A single phenylalanine is the only strand residue in this site on UPF0125 protein F4219_06165, from a gammaproteobacterium. Around it, a helix and several loops mix aliphatic side chains with many glutamates and a few basic residues. The binder is an antibody Fv. Structures and outcomes here are all computed, not measured, and may be mistaken.

Target sequence: MRVNVVYAVVGQAWEVDLECPTGTRVIEAVELALEENEFKEVELKGEETFAVWNEVVRRSHVLQDGDRLEILRDLVVSPMERRRMYAKLNKPDPD

Starting design: VH: QVQLVETGGGLVQPGGSLRLSCEASEISLRKFDMTWVRQAPGKGLEWVSLITTSGDTYLSDSLKGRFTVSRDNSKNTMNLEMNSLRAGDTAVYYCARELNFQNGPITVWGQGTTVTVSS VL: AIQLTQSPSSLSASVGDRVTITCQATHDIDDELNWYQQKPGKAPKLLIYDAKNLKTGVPSRFSGSGFGTTFTFTISSLQPEDIATYFCHQVENNLSIFGPGTKVEIK

Predicted structure:
């Protein structure tokens, strides 16, 4: 199962593609992502929230093949802020 | 693939001191909340301490004043300073990694190092 | 401070039996309870987090349930490799608390 994990803050973003077992949950995918070289500089503060395709999810949410998992610092991210995050990743907004 | 390795265990007399170290392979310890858990012979698991990614430290109430947890980012180690040791401190000491989310589970354990406090 | 109790403290069962372990908390902890397996001579291993969520790679014969103060851990069909001590665990305000453990043996 393939999942794309993104962590973005103002001015910086990190992204990694994971190959993980079917049934992998958000918290497990985040742990795997933090072990990847692409995330070597990533330091989470423990206040982050999670979204899959712009929908807020719990840390126990089961991921599906092809999901894009976003790690967010703020529980509420405006649509304009979200679009700026994607622009810094050089990727279009999936919506 | 991530491994935690504890060192510094051994035999010490009551009132003595030891310093335990935990070293990680393939990951920076500062990225995760890190904990010490101990297990006396034939007994259950007892939480000892936590150091968070922000550097805040927490200790079991019964161990405050005798034990200190710290992290050395330059060596990629977590340390447990144990002073005024007693027979009741005899245990296997595990280094462990938590996810740094509030109330998160322990996801990686070391194999432990043995501390024996005996006259 | 919260306390966790487990019952039974030990049990002996045959291969293929259903095994059930109960963990009780002195306060309501919602679903914030984890289960660990410790095989003889080994470090503990996470099996279940947040009461019911099976960690990836853990066999499906393991399950958990509960909310509030009472939690149940079940092995649907005991296997020889399941000989271990099982611990419940909770974190509250960065303070980690373990249950006393349940030793599971094959008779």
């Amino acid at each position: 199962m393939r999942v794309n994990v993104v962590y973005a803050v103002v001015g910086q973003a990190w992204e990694v593609d994971l190959e993980c077992p079917t049934g992998t949950r958000v918290i497990e995918a985040v742990e795997l992502a933090l072990e990847e070289n692409e995330f070597k500089e990533v330091e989470l503060k423990g206040e982050e929230t999670f979204a899959v395709w712009n929908e807020v999810v719990r840390r126990s949410h089961v991921l599906q093949d092809g999901d894009r998992l976003e790690i967010l610092r703020d529980l509420v991210v405006s649509p304009m802020e979200r679009r700026r995050m994607y622009a810094k990743l050089n990727k279009p907004d999936p919506d | 693939q991530v491994q935690l390795v504890e060192t510094g265990g051994g035999l010490v007399q009551p009132g003595g001191s030891l310093r335990l170290s935990c070293e990680a392979s393939e990951i920076s310890l500062r990225k995760f909340d890190m904990t010490w858990v101990r297990q006396a012979p034939g007994k259950g698991l007892e939480w000892v301490s936590l150091i968070t990614t922000s550097g805040d430290t927490y200790l079991s109430d019964s161990l405050k004043g005798r034990f200190t947890v710290s992290r050395d980012n330059s060596k990629n180690t977590m340390n447990l300073e144990m002073n005024s040791l007693r027979a009741g401190d005899t245990a296997v000491y595990y280094c462990a990694r938590e996810l740094n989310f509030q109330n998160g589970p322990i996801t990686v354990w070391g194999q432990g190092t043995t501390v024996t406090v005996s006259s | 401070a919260i306390q966790l109790t487990q019952s039974p403290s030990s049990l002996s069962a045959s291969v293929g039996d259903r095994v059930t372990i109960t963990c009780q908390a002195t306060h309501d902890i919602d679903d914030e309870l984890n289960w660990y397996q410790q095989k003889p001579g080994k470090a503990p291993k996470l099996l279940i987090y947040d009461a019911k969520n099976l960690k990836t790679g853990v066999p499906s014969r393991f399950s958990g349930s509960g909310f509030g103060t009472t939690f149940t851990f079940t092995i649907s069909s005991l296997q020889p490799e399941d000989i271990a001590t099982y611990f419940c665990h909770q974190v509250e305000n960065n303070l980690s608390i373990f249950g006393p453990g349940t030793k599971v043996e094959i008779k």

Numbering is sequential along each chain, not Kabat. Binder residues are marked heavy or light, and all others belong to the target.

At the start, which is also the first lead, heavy Phe101 in CDR-H3 lies against a hydrophobic patch that includes target Ile27, Leu44 and Phe50. Heavy Arg97 pairs with Glu31 and Glu35 on the target helix, heavy Arg30 with Glu43, and light Asp50 with Arg59.

Trial 1 introduces heavy N100I and light N53D, which produce no net change in predicted binding. Heavy Asn100 in CDR-H3 hydrogen-bonds to the target backbone at Leu44 and Gly46, whereas isoleucine rests against Ile27, Val30 and Leu34. The aspartate in CDR-L2 loses contact with Arg25. New hydrophobic packing may offset what is lost, and the current lead stays.

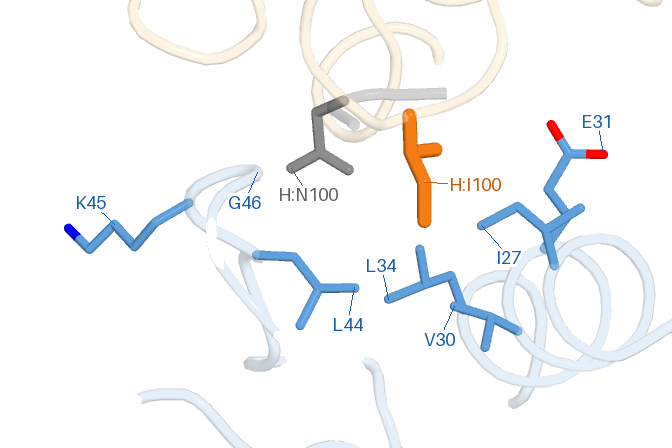
Heavy N100I near target Ile27, Val30, Leu34 and Leu44, with the old side chain gray, the new one orange and target residues blue. Dashes in these pictures mark polar contacts in a single prediction; only those that persist from model to model count as bonds in the text.

In trial 2, heavy F32W with heavy L99T is predicted to be affinity-neutral. The tryptophan in CDR-H1 keeps Leu34, reaches Glu31 and hydrogen-bonds to Glu35. The smaller threonine in CDR-H3 keeps Ile27 but gives up Glu31, and heavy Arg97 loses its salt bridge to Glu35. This looks like an even trade, and neither substitution is kept.

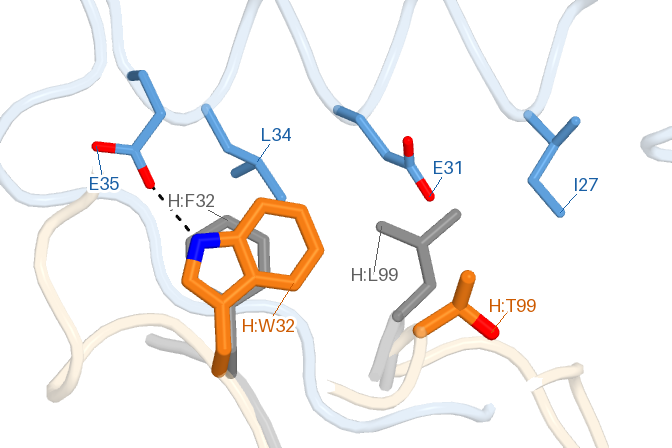
Heavy F32W and L99T beside target Ile27, Glu31, Leu34 and Glu35.

Trial 3 makes heavy F101L and heavy G104A, and the modelled binding is much stronger than in the current lead. Leucine still reaches Ile27, Leu44 and Phe50, though no longer Val30 or Gly46. Alanine, like the glycine, only grazes Arg59. The contacts alone don't explain the gain. Leucine may fit the patch more comfortably, or alanine may steady CDR-H3. Both are carried forward.

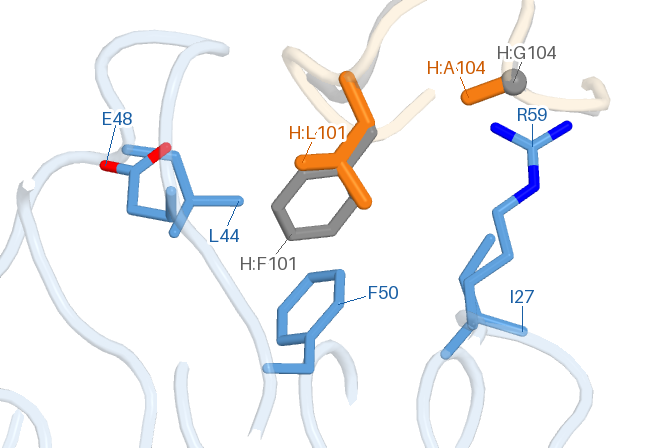
Heavy F101L and G104A near target Ile27, Leu44, Phe50 and Arg59, with the old binder laid onto the new pose.

With heavy L101I and light L54Y in trial 4, predicted affinity falls. Isoleucine holds Ile27 but loses Leu44 and Phe50, perhaps because branching next to the backbone puts its bulk in the wrong place. Light position 54 in CDR-L2 stays peripheral, although nearby light Thr56 loses a backbone hydrogen bond to Glu28. The current lead is unchanged.

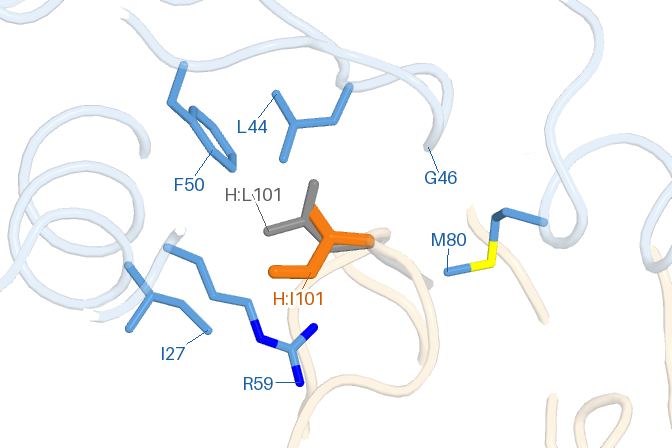
Heavy L101I near target Ile27, Leu44 and Phe50, with the old binder laid onto the new pose.

Trial 5, heavy F32W with light N53K, likely binds far more loosely than the current lead. The tryptophan again spreads along the helix, this time without a hydrogen bond to Glu35. Light Asn53 hydrogen-bonds to Arg25 in the current lead, and lysine puts a positive charge beside that arginine instead. Since the tryptophan was tolerated in trial 2, repulsion is the likelier cause. The pair is dropped.

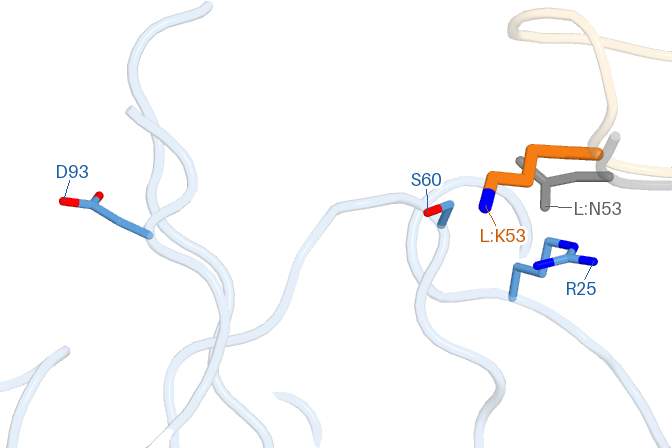
Light N53K beside target Arg25 and Ser60.

The trial 6 sequence, containing heavy L99R and light L54P, is predicted to bind much more weakly and is discarded. The complex cannot be placed reliably, so there are no new contacts to read. Heavy Leu99 normally sits among Ile27, Glu31 and Leu44, where a long charged side chain may be hard to bury. Proline could also distort CDR-L2.

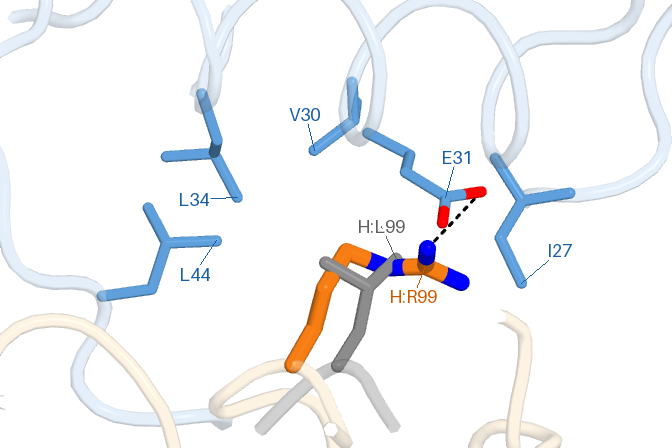
Heavy L99R with target Ile27, Glu31 and Leu44.

Trial 7 introduces heavy N103V and heavy A104D, producing a large loss in computed binding. Valine preserves the backbone hydrogen bond to Arg59, and aspartate adds a salt bridge to it, so the contacts give no explanation. A cost in CDR-H3 conformation or in desolvating the acid is possible. Neither is kept.

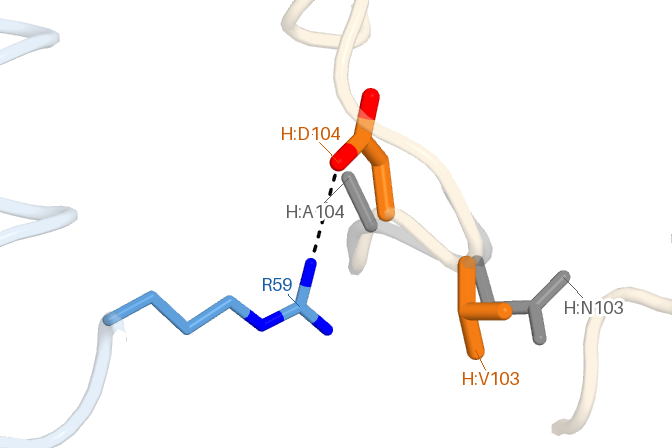
Heavy N103V and A104D beside target Arg59.

In trial 8, heavy F32G with heavy R97D is predicted to be strongly affinity-reducing. No dependable binding arrangement emerges. Glycine removes the ring that covered Leu34, while aspartate would face Glu31 and Glu35 with their own charge, in place of an arginine that paired with both. Either could be damaging, and the current lead stands.

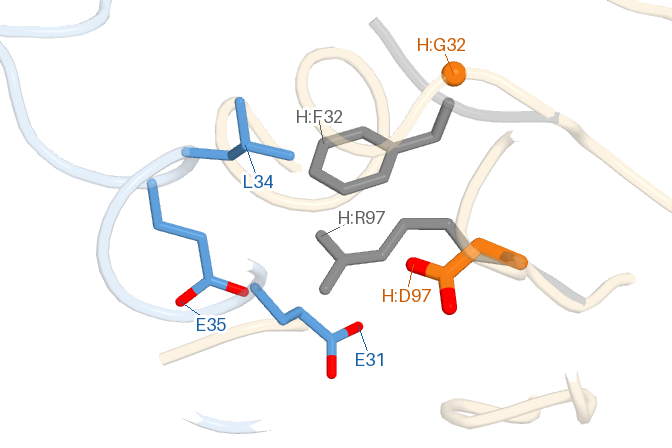
Heavy R97D and F32G near target Glu31, Leu34 and Glu35, with the variant laid onto the earlier design's pose.

Trial 9 tests heavy L101V and light L54F, and the modelled binding is far weaker than in the current lead. Valine loses Ile27 and only brushes Leu44 and Phe50, which suggests it is too short for the patch. As in trial 4, the aromatic at light 54 adds little, and light Thr56 loses its backbone hydrogen bond to Glu28. Both are rejected.

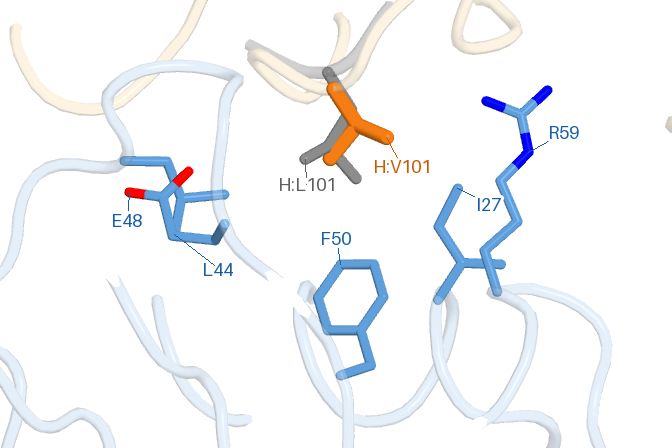
Heavy L101V near target Ile27, Leu44 and Phe50.

With light K52T and light L95P in trial 10, predicted affinity rises. Neither position, in CDR-L2 and CDR-L3 respectively, holds a steady target contact before or after, so any effect is presumably indirect. Light Glu32 gains a salt bridge to Arg59 and heavy Arg30 and Lys31 pack more closely, while light Asn53 loses its hydrogen bond to Arg25. This becomes the current lead.

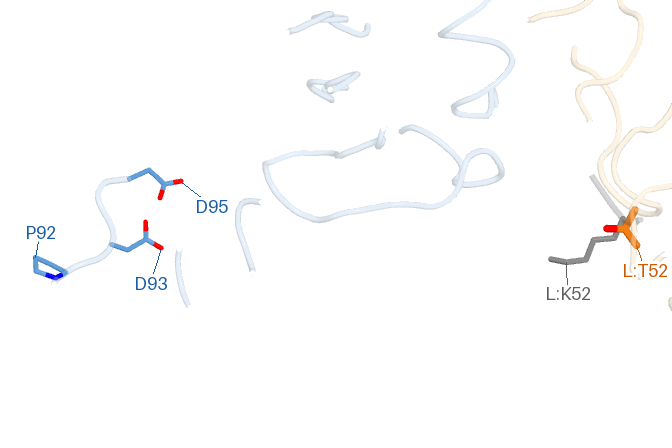
Light K52T with target Pro92, Asp93 and Asp95.

Trial 11, heavy K31N with light K55A, likely binds much more loosely than the current lead. Heavy Lys31 in CDR-H1 hydrogen-bonds to the backbone of Leu34 and Phe39, and asparagine switches to Val42 and Leu44. Alanine removes the salt bridge that light Lys55 in CDR-L2 makes with Glu28, and light Thr56 loses contacts too. Either lysine could matter, and both are retained.

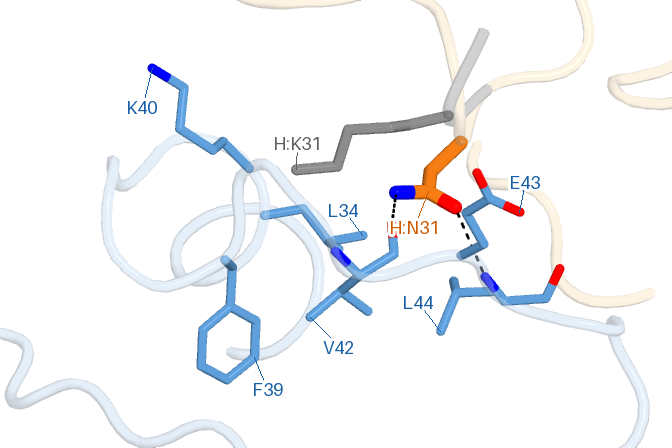
Heavy K31N near target Leu34, Phe39, Val42 and Leu44.

The trial 12 sequence, containing heavy S28K, heavy D33I and heavy Q102P, is predicted to bind more tightly. Proline keeps the backbone hydrogen bond to Arg59, adds contact with Gly46 and may stiffen CDR-H3. In CDR-H1, the new lysine just reaches Lys40 and Glu41, and position 33 stays off the target. The lysine and the lost aspartate also make the binder more positive, which may suit this acidic site. All three join the current lead, with no way to divide the credit.

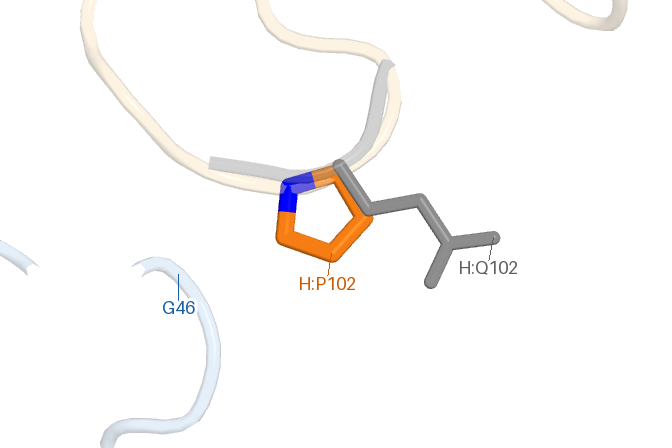
Heavy Q102P beside target Gly46.

Trial 13 introduces heavy R30K, heavy F32Y and light Y49F, which produce no net change in computed binding. Lysine keeps the Glu43 salt bridge, and tyrosine still covers Leu34. At the light framework position, phenylalanine loses Glu28 and its hydrogen bond but stays against Arg25 and Ile27 and picks up Ser60. These conservative swaps appear tolerated, but are not adopted.

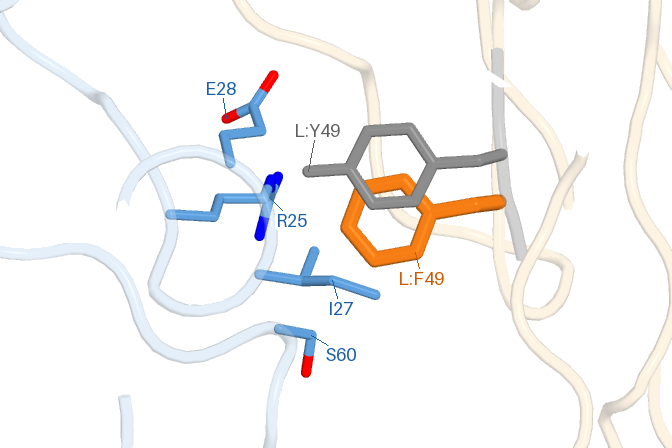
Light Y49F among target Arg25, Ile27, Glu28 and Ser60.

In trial 14, heavy R97K with heavy N100A is predicted to be sharply affinity-reducing. Lysine keeps both salt bridges but loses arginine's packing against Glu31. Alanine gives up the hydrogen bonds to Leu44 and Gly46 without the replacement packing that isoleucine offered in trial 1. Light Glu32 also parts from Arg59. Either substitution may be responsible, and the current lead stays.

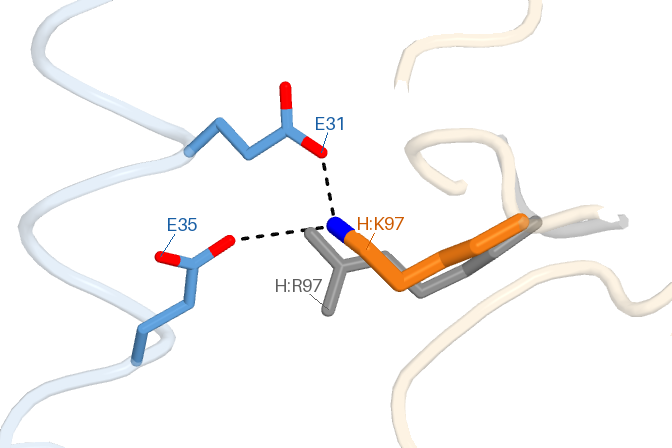
Heavy R97K beside target Glu31 and Glu35.

Trial 15 makes heavy R30D and heavy L99F, and the modelled binding is much weaker than in the current lead. Aspartate replaces the salt bridge to Glu43 with a like charge. Phenylalanine leaves Ile27 and Leu44 for Leu34, while keeping Glu31. The light chain loses its salt bridges from Glu32 and Lys55, suggesting a wider disturbance. Neither is kept.

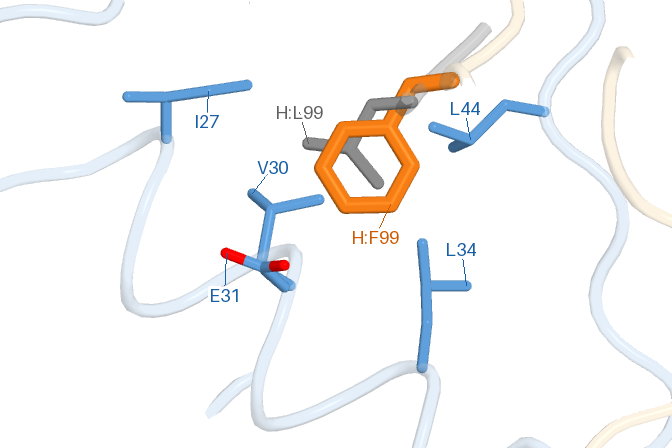
Heavy L99F near target Ile27, Glu31, Leu34 and Leu44.

With heavy I27L, heavy L101A and light D50L in trial 16, predicted affinity falls steeply. Heavy position 27 in CDR-H1 loses Glu35, and alanine vacates the hydrophobic patch. Leucine in CDR-L2 touches Arg59 but cannot pair with its charge, and light Glu32 and heavy Asn103 lose their bonds to that arginine too. With so much removed, no single cause stands out. All three are dropped.

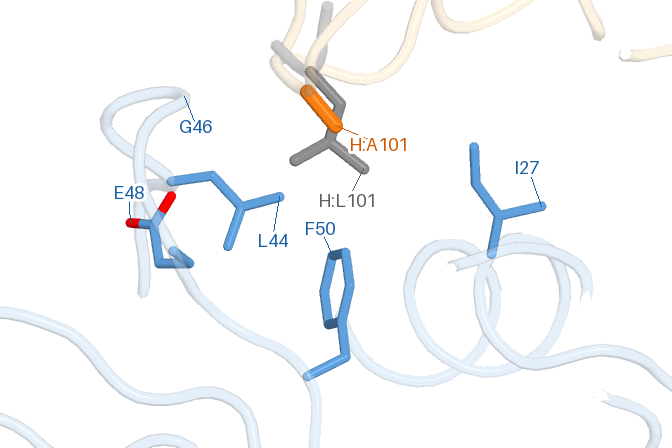
Heavy L101A near target Ile27, Leu44, Gly46 and Phe50.

Trial 17, heavy I106L with light D31N, is likely on par with the current lead and does not replace it. Neither position, in CDR-H3 and CDR-L1 respectively, makes lasting contact with the target. The salt bridge from light Glu32 to Arg59 disappears here too, so its loss alone probably doesn't explain the drops in other trials.

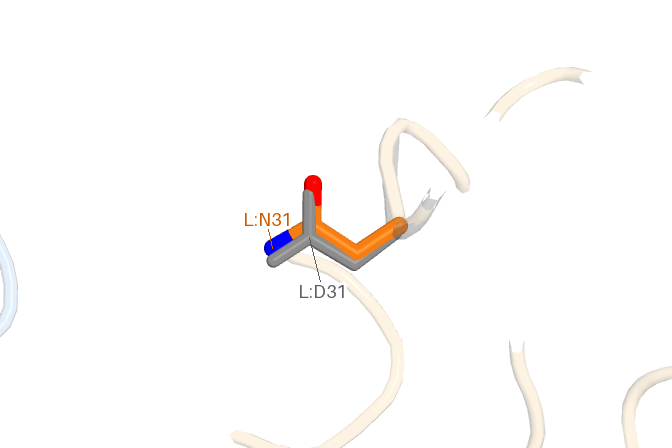
Light D31N, with no target residue close enough to be drawn.

The trial 18 sequence, containing heavy L99T and light K55G, is predicted to bind far more loosely and is not kept. Threonine hydrogen-bonds to Glu31 but leaves Ile27 and Leu44. Glycine removes the Glu28 salt bridge, and light Thr56 loses its backbone hydrogen bond there. L99T was tolerated in trial 2, so suspicion falls on losing light Lys55, as in trial 11, although the background has changed.

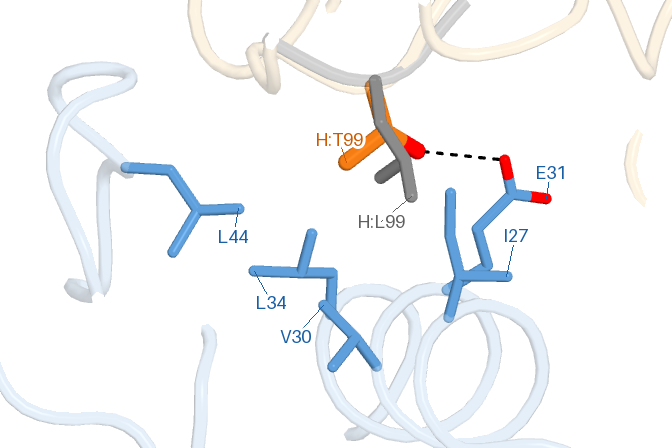
Heavy L99T near target Ile27, Glu31 and Leu44.

The best design overall comes from trial 12 and carries heavy S28K, D33I, F101L, Q102P and G104A with light K52T and L95P. It is predicted to bind far better than the start, with a confidently modelled interface.

Final design: VH: QVQLVETGGGLVQPGGSLRLSCEASEIKLRKFIMTWVRQAPGKGLEWVSLITTSGDTYLSDSLKGRFTVSRDNSKNTMNLEMNSLRAGDTAVYYCARELNLPNAPITVWGQGTTVTVSS VL: AIQLTQSPSSLSASVGDRVTITCQATHDIDDELNWYQQKPGKAPKLLIYDATNLKTGVPSRFSGSGFGTTFTFTISSLQPEDIATYFCHQVENNPSIFGPGTKVEIK

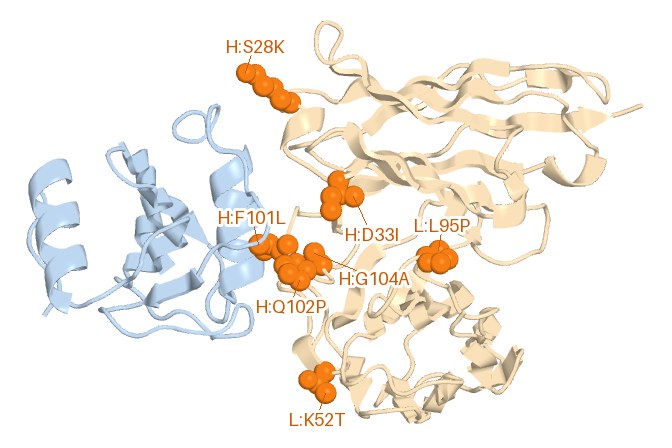
The whole final complex, with the target pale blue, the binder pale orange and side chains that differ from the start as orange spheres.

Because every trial combines substitutions, the preferences at single positions are inferences. At the hydrophobic patch of target Ile27, Leu44 and Phe50, the predictions favor leucine at heavy 101, supported by leucine at heavy 99. Variants with isoleucine, valine or alanine at 101, or arginine or phenylalanine at 99, all fare worse. Heavy 100 seems to need either asparagine's hydrogen bonds or enough bulk to pack, and heavy 32 an aromatic ring over Leu34. Proline at heavy 102 and alanine at heavy 104 both belong to improved designs.

Around the patch, the predictions favor matching the target's charges: heavy Arg97 for Glu31 and Glu35, arginine or lysine at heavy 30 for Glu43, light Lys55 with Thr56 for Glu28, and light Asp50 for Arg59. They also favor keeping heavy Lys31 against the target backbone. They argue against acids facing the glutamates, lysine beside Arg25, and stripping anchoring side chains down to alanine or glycine. An extra salt bridge is no guarantee of a gain, as the variant with aspartate at heavy 104 shows.